Researcher: The target is the bacterial nucleoid-associated protein DID78_01540, possibly a single domain of it: MFEKMKDMGNLMKKAKEMKSEMKRIQNELKHLQISAVDKTGLVKVTLTGELECIDISIDPSLKTPENNEKCKKAIMQAFNEASKKAKDTASSKLSVVSQGLNIPGLGG

The starting design is a 66-residue minibinder: NPREDQKEIGEILNEFLEDFEKMAEPARKSGGEDARALLREIEKMRNIVLEMMAIFAEEIRESANQ

Backbone model:
């Protein structure tokens, strides 16, 4: 309960503080670059904190027809690991914001 | 200006709900336990905003009775 928000001025101040914090987090996630490599180290995938893929680096040894399935698996593995890291980072940043927004107790 | 403040608060709170949906959509599509954890954090933030909206609605109602 936001008990100290008894007038529109205090509610406005708190809403604006939350808006500023959320914009900061969204901007941080948008510009964050998170990378992971597959098990063999031959493929590296880079995502943003918003889970957008911005780069895939593939070792030339995998760019042959006989390695098509190996390359596909390596890309999926690197992507899934980068995705996990990005989600964990986003969760951590949001958790800090939600914990910093104390739920006020009852009082005057 | 109290009337402009009421409109601005409402707009800010609704903007949050839109932002939370924009953040949630990619996570729903990717799936897995990591996605569920991220979605739970977004839901916690959404619940805080819904509580603020309830306080906001009550303040408007009390102001109209004055």
């Amino acid at each position: 309960m936001f008990e100290k928000m008894k007038d529109m001025g205090n509610l406005m101040k708190k809403a604006k503080e939350m808006k500023s914090e959320m914009k900061r987090i969204q901007n941080e996630l948008k510009h964050l670059q998170i990378s992971a490599v597959d098990k063999t180290g031959l493929v590296k995938v880079t995502l943003t904190g918003e889970l957008e893929c911005i780069d895939i680096s593939i070792d030339p040894s995998l760019k042959t027809p006989e390695n098509n399935e190996k390359c596909k698996k390596a890309i999926m593995q690197a992507f899934n690991e980068a995705s996990k890291k990005a989600k964990d980072t986003a969760s951590s940043k949001l958790s800090v914001v939600s914990q910093g927004l104390n739920i006020p107790g009852l009082g005057g | 200006n109290p009337r402009e403040d009421q409109k601005e608060i409402g707009e800010i709170l609704n903007e949050f709900l839109e932002d939370f949906e924009k953040m949630a959509e990619p996570a729903r599509k990717s799936g897995g336990e990591d996605a569920r954890a991220l979605l739970r954090e977004i839901e916690k933030m959404r619940n805080i905003v819904l509580e603020m909206m309830a306080i906001f609605a009550e303040e408007i109602r009390e102001s109209a009775n004055q």

What is the site like?

Modeller: It is mostly helical, rich in methionine and lysine, and faces both helices of the binder. Every structure and outcome here is computed, and none has been confirmed by experiment.

Researcher: Is the candidate with A35S, in the binder's second helix, predicted to be the better binder?

Modeller: No, it is predicted to be comparable. Alanine rests against target K87, and serine hydrogen bonds to it instead, while binder M52 loses touch with target F2. There is no evident net gain, so the start remains the working design.

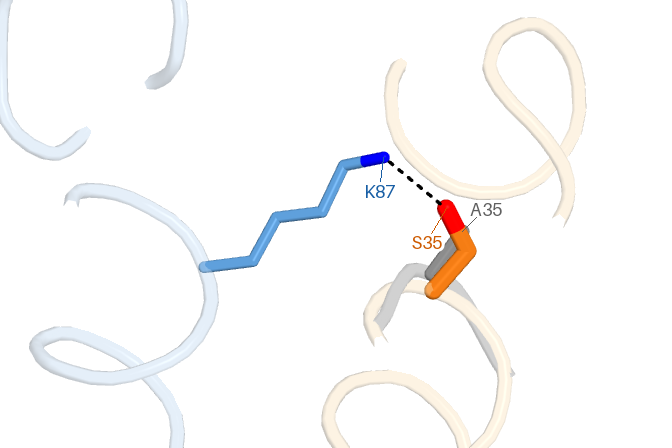
A35S beside target K87, with the old side chain gray, the new one orange and target residues blue. Each close-up shows one of several predicted models, with close polar atoms joined by dashes; the text counts only contacts that most of the models share.

Researcher: Would E41I, in the same helix, make binding weaker or stronger?

Modeller: Weaker, by the prediction. Glutamate lies against target S91, L94 and S95, whereas the isoleucine candidate has no reliable placement and is dropped. A branched hydrocarbon may be a poor partner for two serines, but there are no new contacts to confirm that.

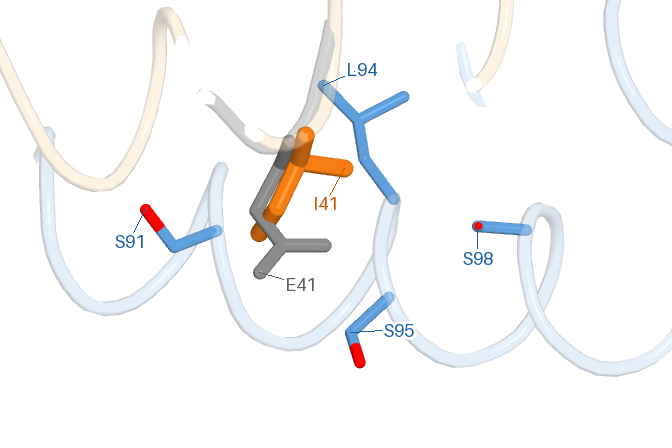
E41I with target S91, L94, S95 and S98.

Researcher: Would F16I, in the first helix, bind less well than the working design?

Modeller: No, it is expected to bind better. Phenylalanine touches target M18, K19 and M22, and the smaller isoleucine keeps M18 and K19. Binder F20 now reaches target M18, binder I42 meets target L94, and binder D19 forms a salt bridge with target K19, although binder I12, I48 and M52 give up some contact. Removing the ring may let the neighbours settle more favorably. F16I is carried forward.

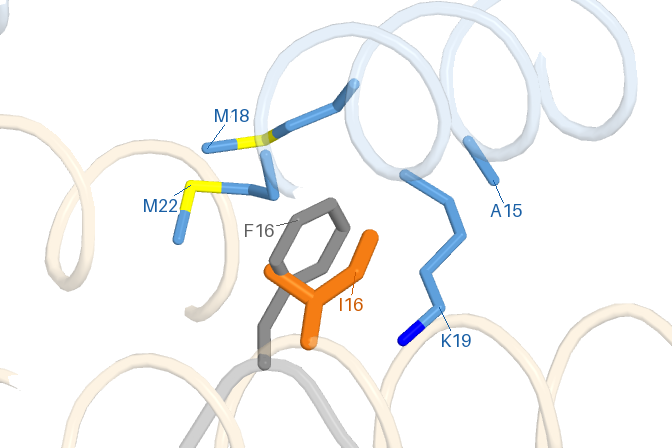
F16I with target A15, M18, K19 and M22.

Researcher: After S30E, at the end of the first helix, does predicted binding go down?

Modeller: Yes, it is predicted to fall sharply. Serine hydrogen bonds to target S83 and K87, and with glutamate no trustworthy arrangement emerges. A nearby lysine might seem to invite an acid, but this spot probably needs a short side chain. Serine stays.

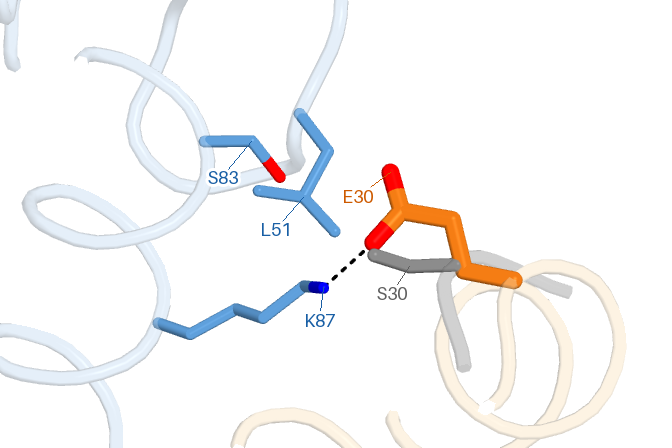
S30E with target L51, S83 and K87.

Researcher: How do you rate E51D, in the second helix?

Modeller: Most likely neutral for computed binding. Both acids lean on target L106, so shortening the side chain changes little locally. Binder A35 loses its contact with target K87, and the substitution is not kept.

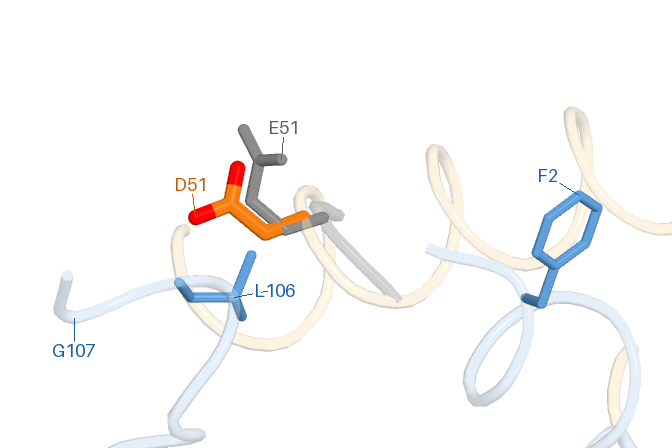
E51D with target F2, L106 and G107.

Researcher: I need a binder at least as good as the working design. Does D19I, in the first helix, clear that bar?

Modeller: Yes, and it is predicted to surpass it. Aspartate pairs with target K19 and touches target Q26. Isoleucine gives up the salt bridge but lies across target M22, K23 and Q26. Binder I12 also regains target K19, and binder M23 reaches target M22. Covering methionine and the carbon stems of polar residues seems worth more here than the charge pair. D19I joins F16I in the working design.

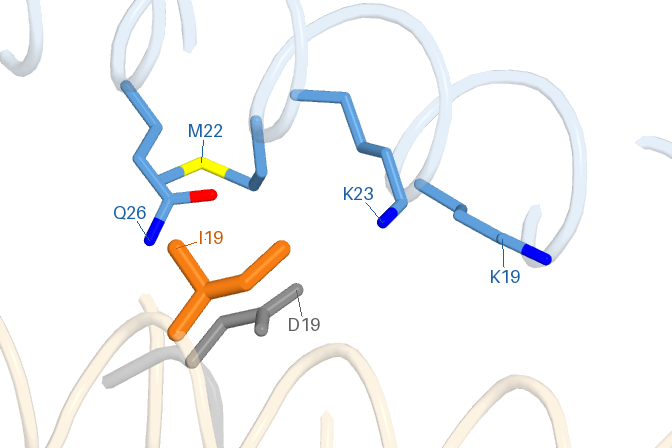
D19I with target K19, M22, K23 and Q26.

Researcher: Is I12E, earlier in that helix, predicted to give the better binder?

Modeller: No, it is predicted to be worse. Isoleucine covers target A15, K16 and K19. Glutamate keeps both lysines and adds a salt bridge to K19, but loses A15. The bridge probably cannot repay the lost nonpolar contact and the cost of drawing a charge out of water. Isoleucine stays.

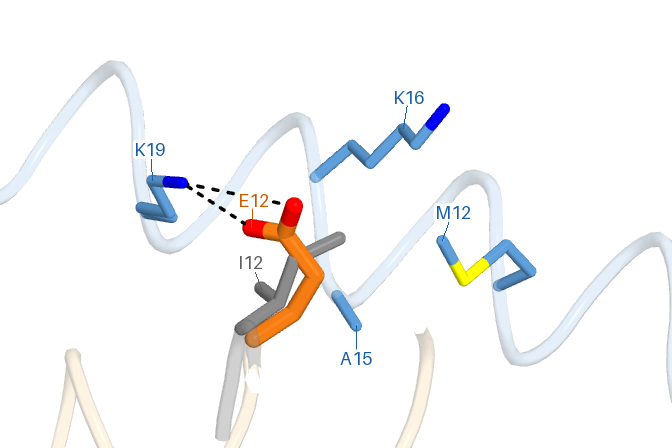
I12E with target M12, A15, K16 and K19.

Researcher: Would A37L, in the second helix, weaken binding or strengthen it?

Modeller: Probably neither, as the predictions are roughly equal. Alanine only grazes target S91, and leucine does no more despite its size. The working design is unchanged.

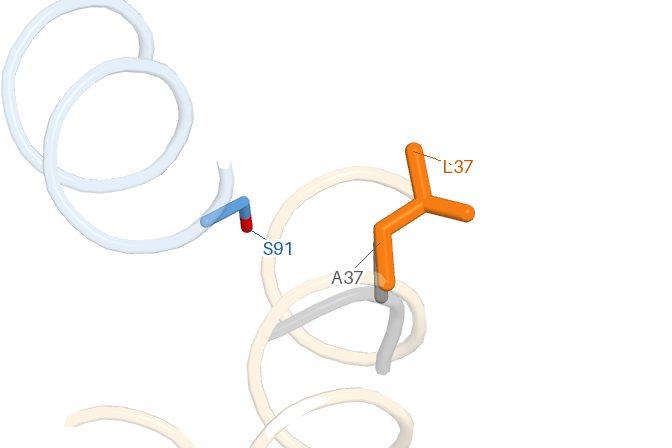
A37L with target S91.

Researcher: With D19I present, would an E51D candidate bind less well than the working design?

Modeller: No, it is expected to bind about as well. Here glutamate has no consistent partner, while aspartate touches target F2, and binder I9 picks up target M8. These additions bring no clear advantage, so glutamate remains.

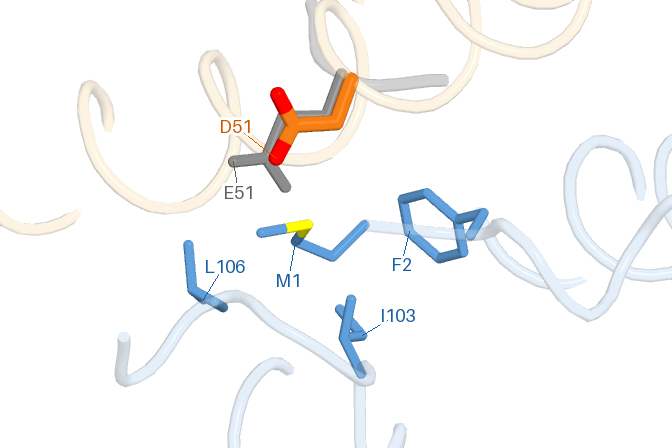
E51D with target M1, F2, I103 and L106.

Researcher: Does modelled binding go down after I16W, in the first helix?

Modeller: Yes, the modelled drop is large. Isoleucine fits against target M18 and K19, but the tryptophan candidate cannot be positioned with any certainty. Since isoleucine also outranks phenylalanine, the space appears too tight to favor aromatic rings. Isoleucine is retained.

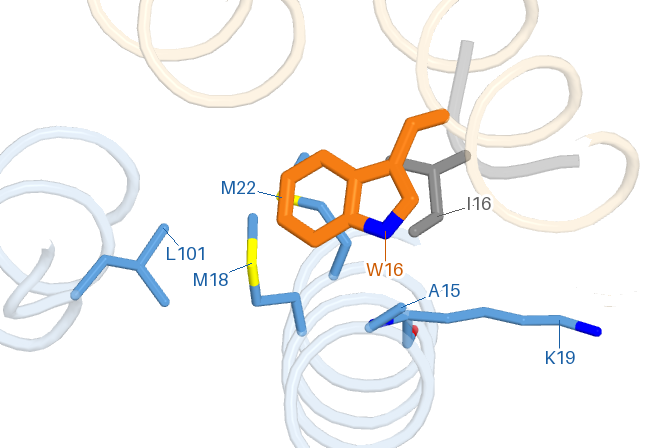
I16W with target A15, M18, K19, M22 and L101.

Researcher: How do you rate P26N in the first helix together with I48M in the second?

Modeller: Very harmful, according to the prediction. Proline sits against target L51, whereas asparagine only brushes target E50 and L51. At binder position 48, methionine keeps target L101 and I103 but trades M18 for S98. Binder M45 also loses target M18, while binder L38 gains target S91. Poorer packing at target L51 or M18 could be responsible, but neither substitution can be blamed alone. Both are discarded.

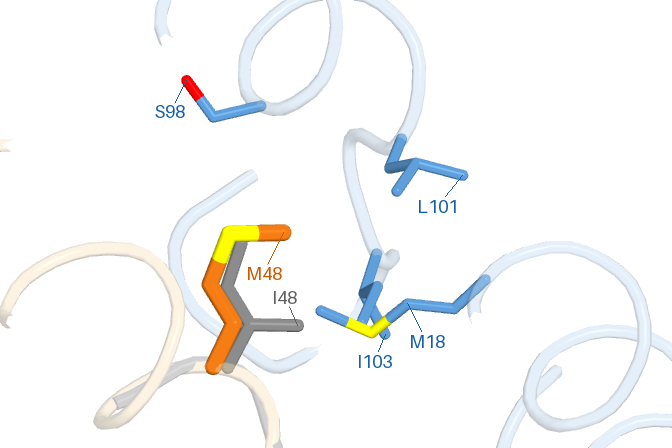
I48M with target M18, S98, L101 and I103.

Researcher: Does M45L, in the second helix, at least match the working design?

Modeller: Yes, and its predicted binding is better. Both side chains touch target M18, M22, V97 and S98, but leucine exchanges target L101 for L94. Binder I9 also gains target M8. The shorter, less flexible leucine may fill this hydrophobic patch more neatly. M45L is carried forward.

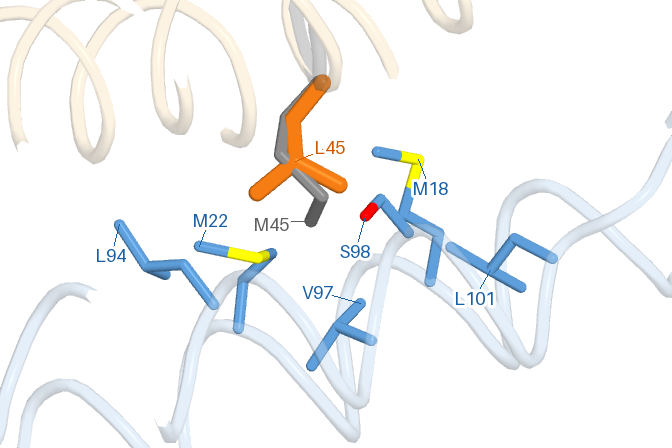
M45L with target M18, M22, L94, V97, S98 and L101.

Researcher: Is the candidate combining D34S and F56L, both in the second helix, predicted to be the better binder?

Modeller: Yes, it is predicted to be better. Serine keeps aspartate's contacts with target K84 and K87 and adds a hydrogen bond to target D88. Phenylalanine rests on target M8, while leucine only skims target M8 and L11. Binder I9 loses target M8, and binder E51 loses target L106. Replacing an acid with a hydroxyl beside target D88 plausibly helps, but neither substitution is assessed alone. Both enter the working design.

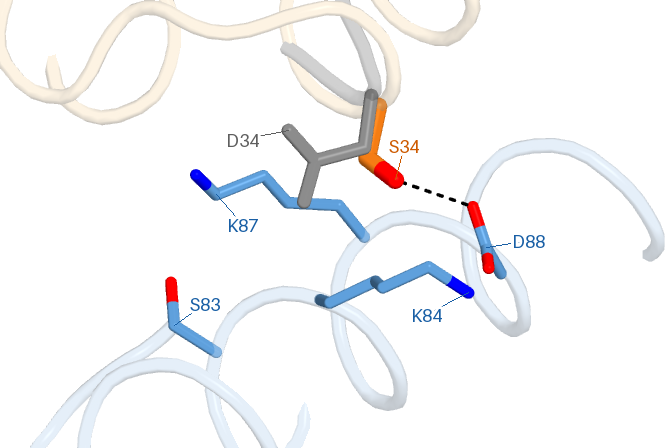
D34S with target S83, K84, K87 and D88.

Researcher: Would E62D, late in the second helix, bind more weakly or more strongly?

Modeller: Probably neither, since computed binding is about equal. Either acid forms a salt bridge with target K4, whose flexibility may absorb the difference in length. Glutamate stays.

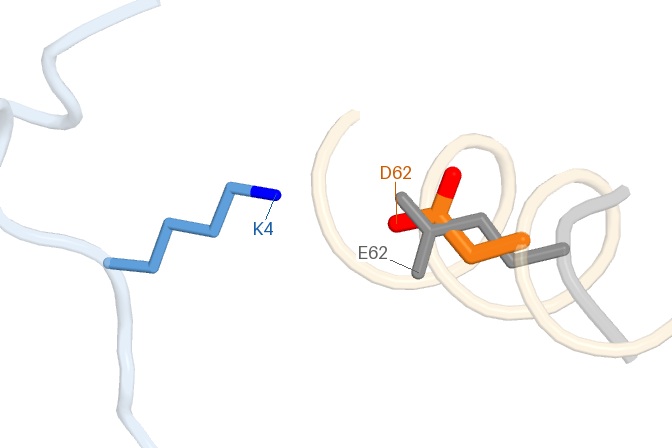
E62D with target K4.

Researcher: Would I12V, in the first helix, bind less well?

Modeller: No, about as well in the prediction. Valine preserves isoleucine's contacts with target A15, K16 and K19. Set beside the glutamate result, this suggests that nonpolar character matters more here than exact size. The working design keeps isoleucine.

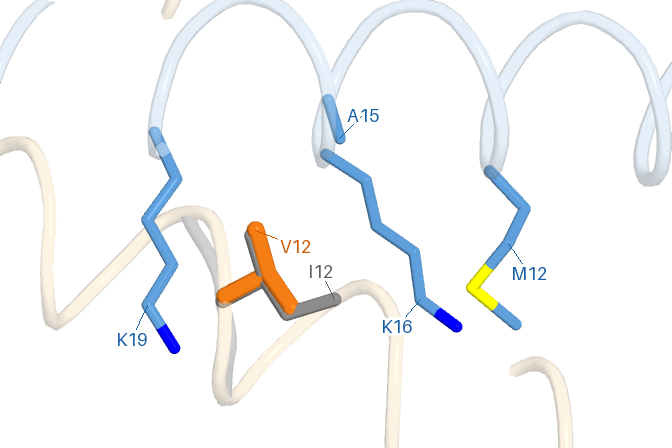
I12V with target M12, A15, K16 and K19.

Researcher: After E59S, in the second helix, is binding expected to go down?

Modeller: No, it is expected to stay level. Glutamate touches target K4 and M8, and serine keeps only M8, so that lysine contact looks dispensable. The substitution is not adopted.

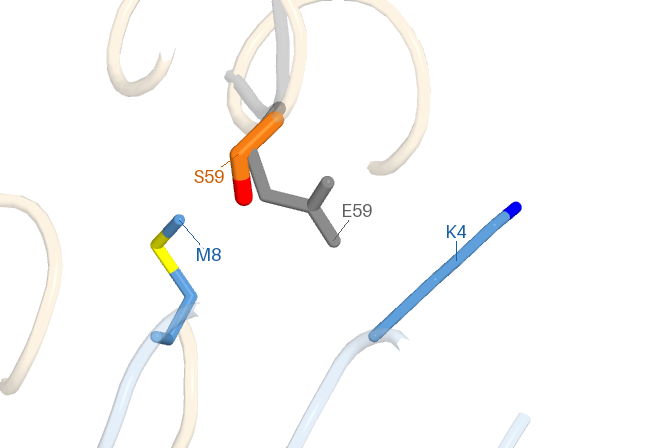
E59S with target K4 and M8.

Researcher: How do you rate A37S, in the same helix?

Modeller: Neutral, as predicted binding hardly moves. Like alanine and leucine, serine makes only glancing contact with target S91, which suggests a peripheral position. Alanine remains.

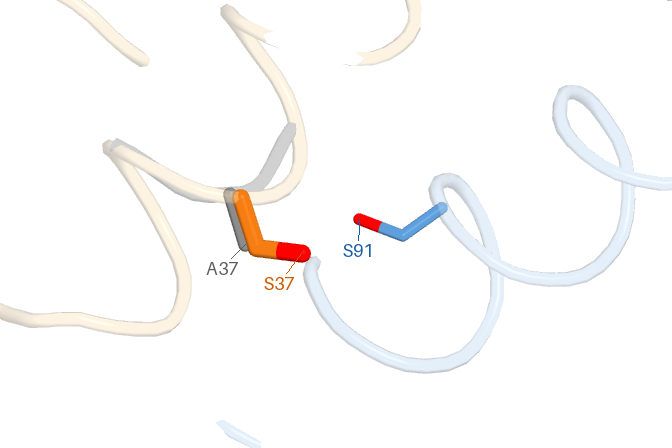
A37S with target S91.

Researcher: Which design ranks highest overall?

Modeller: The one carrying F16I, D19I, D34S, M45L and F56L. It is predicted to bind far better than the start, and its interface is modelled with confidence.

Its sequence is: NPREDQKEIGEILNEILEIFEKMAEPARKSGGESARALLREIEKLRNIVLEMMAILAEEIRESANQ

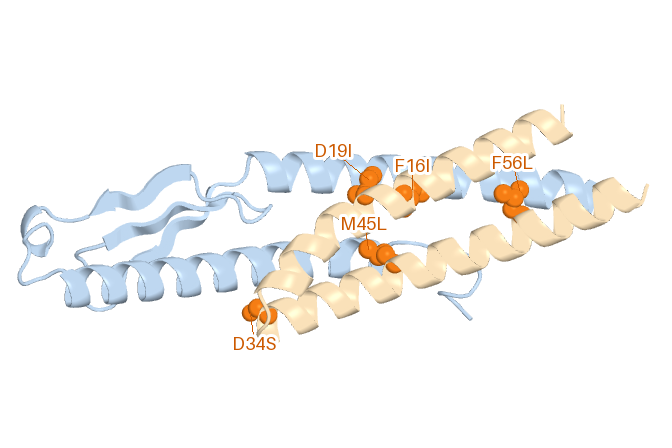
The whole final complex, with the target pale blue, the binder pale orange and side chains that differ from the start as orange spheres.

Researcher: What does this target want from a binder?

Modeller: The predictions favor compact aliphatic side chains at the centre of the interface. That means isoleucine at binder positions 16 and 19, along the target stretch from M18 to Q26, and leucine at binder position 45, between target M18, L94 and V97. Binder position 12 accepts isoleucine or valine over target A15.

Around target K87 and D88, they favor small hydrogen-bonding residues: serine at binder position 30 and possibly at 34, where the evidence is shared with F56L. The substitutions examined at binder positions 35, 37, 51, 59 and 62 make little difference.

On the binder, the predictions argue against aromatic bulk at 16, glutamate at 12 or 30, isoleucine at 41, and P26N combined with I48M. Despite the target's many lysines, they favor well-fitted nonpolar packing at binder positions 12 and 19 over a salt bridge to target K19.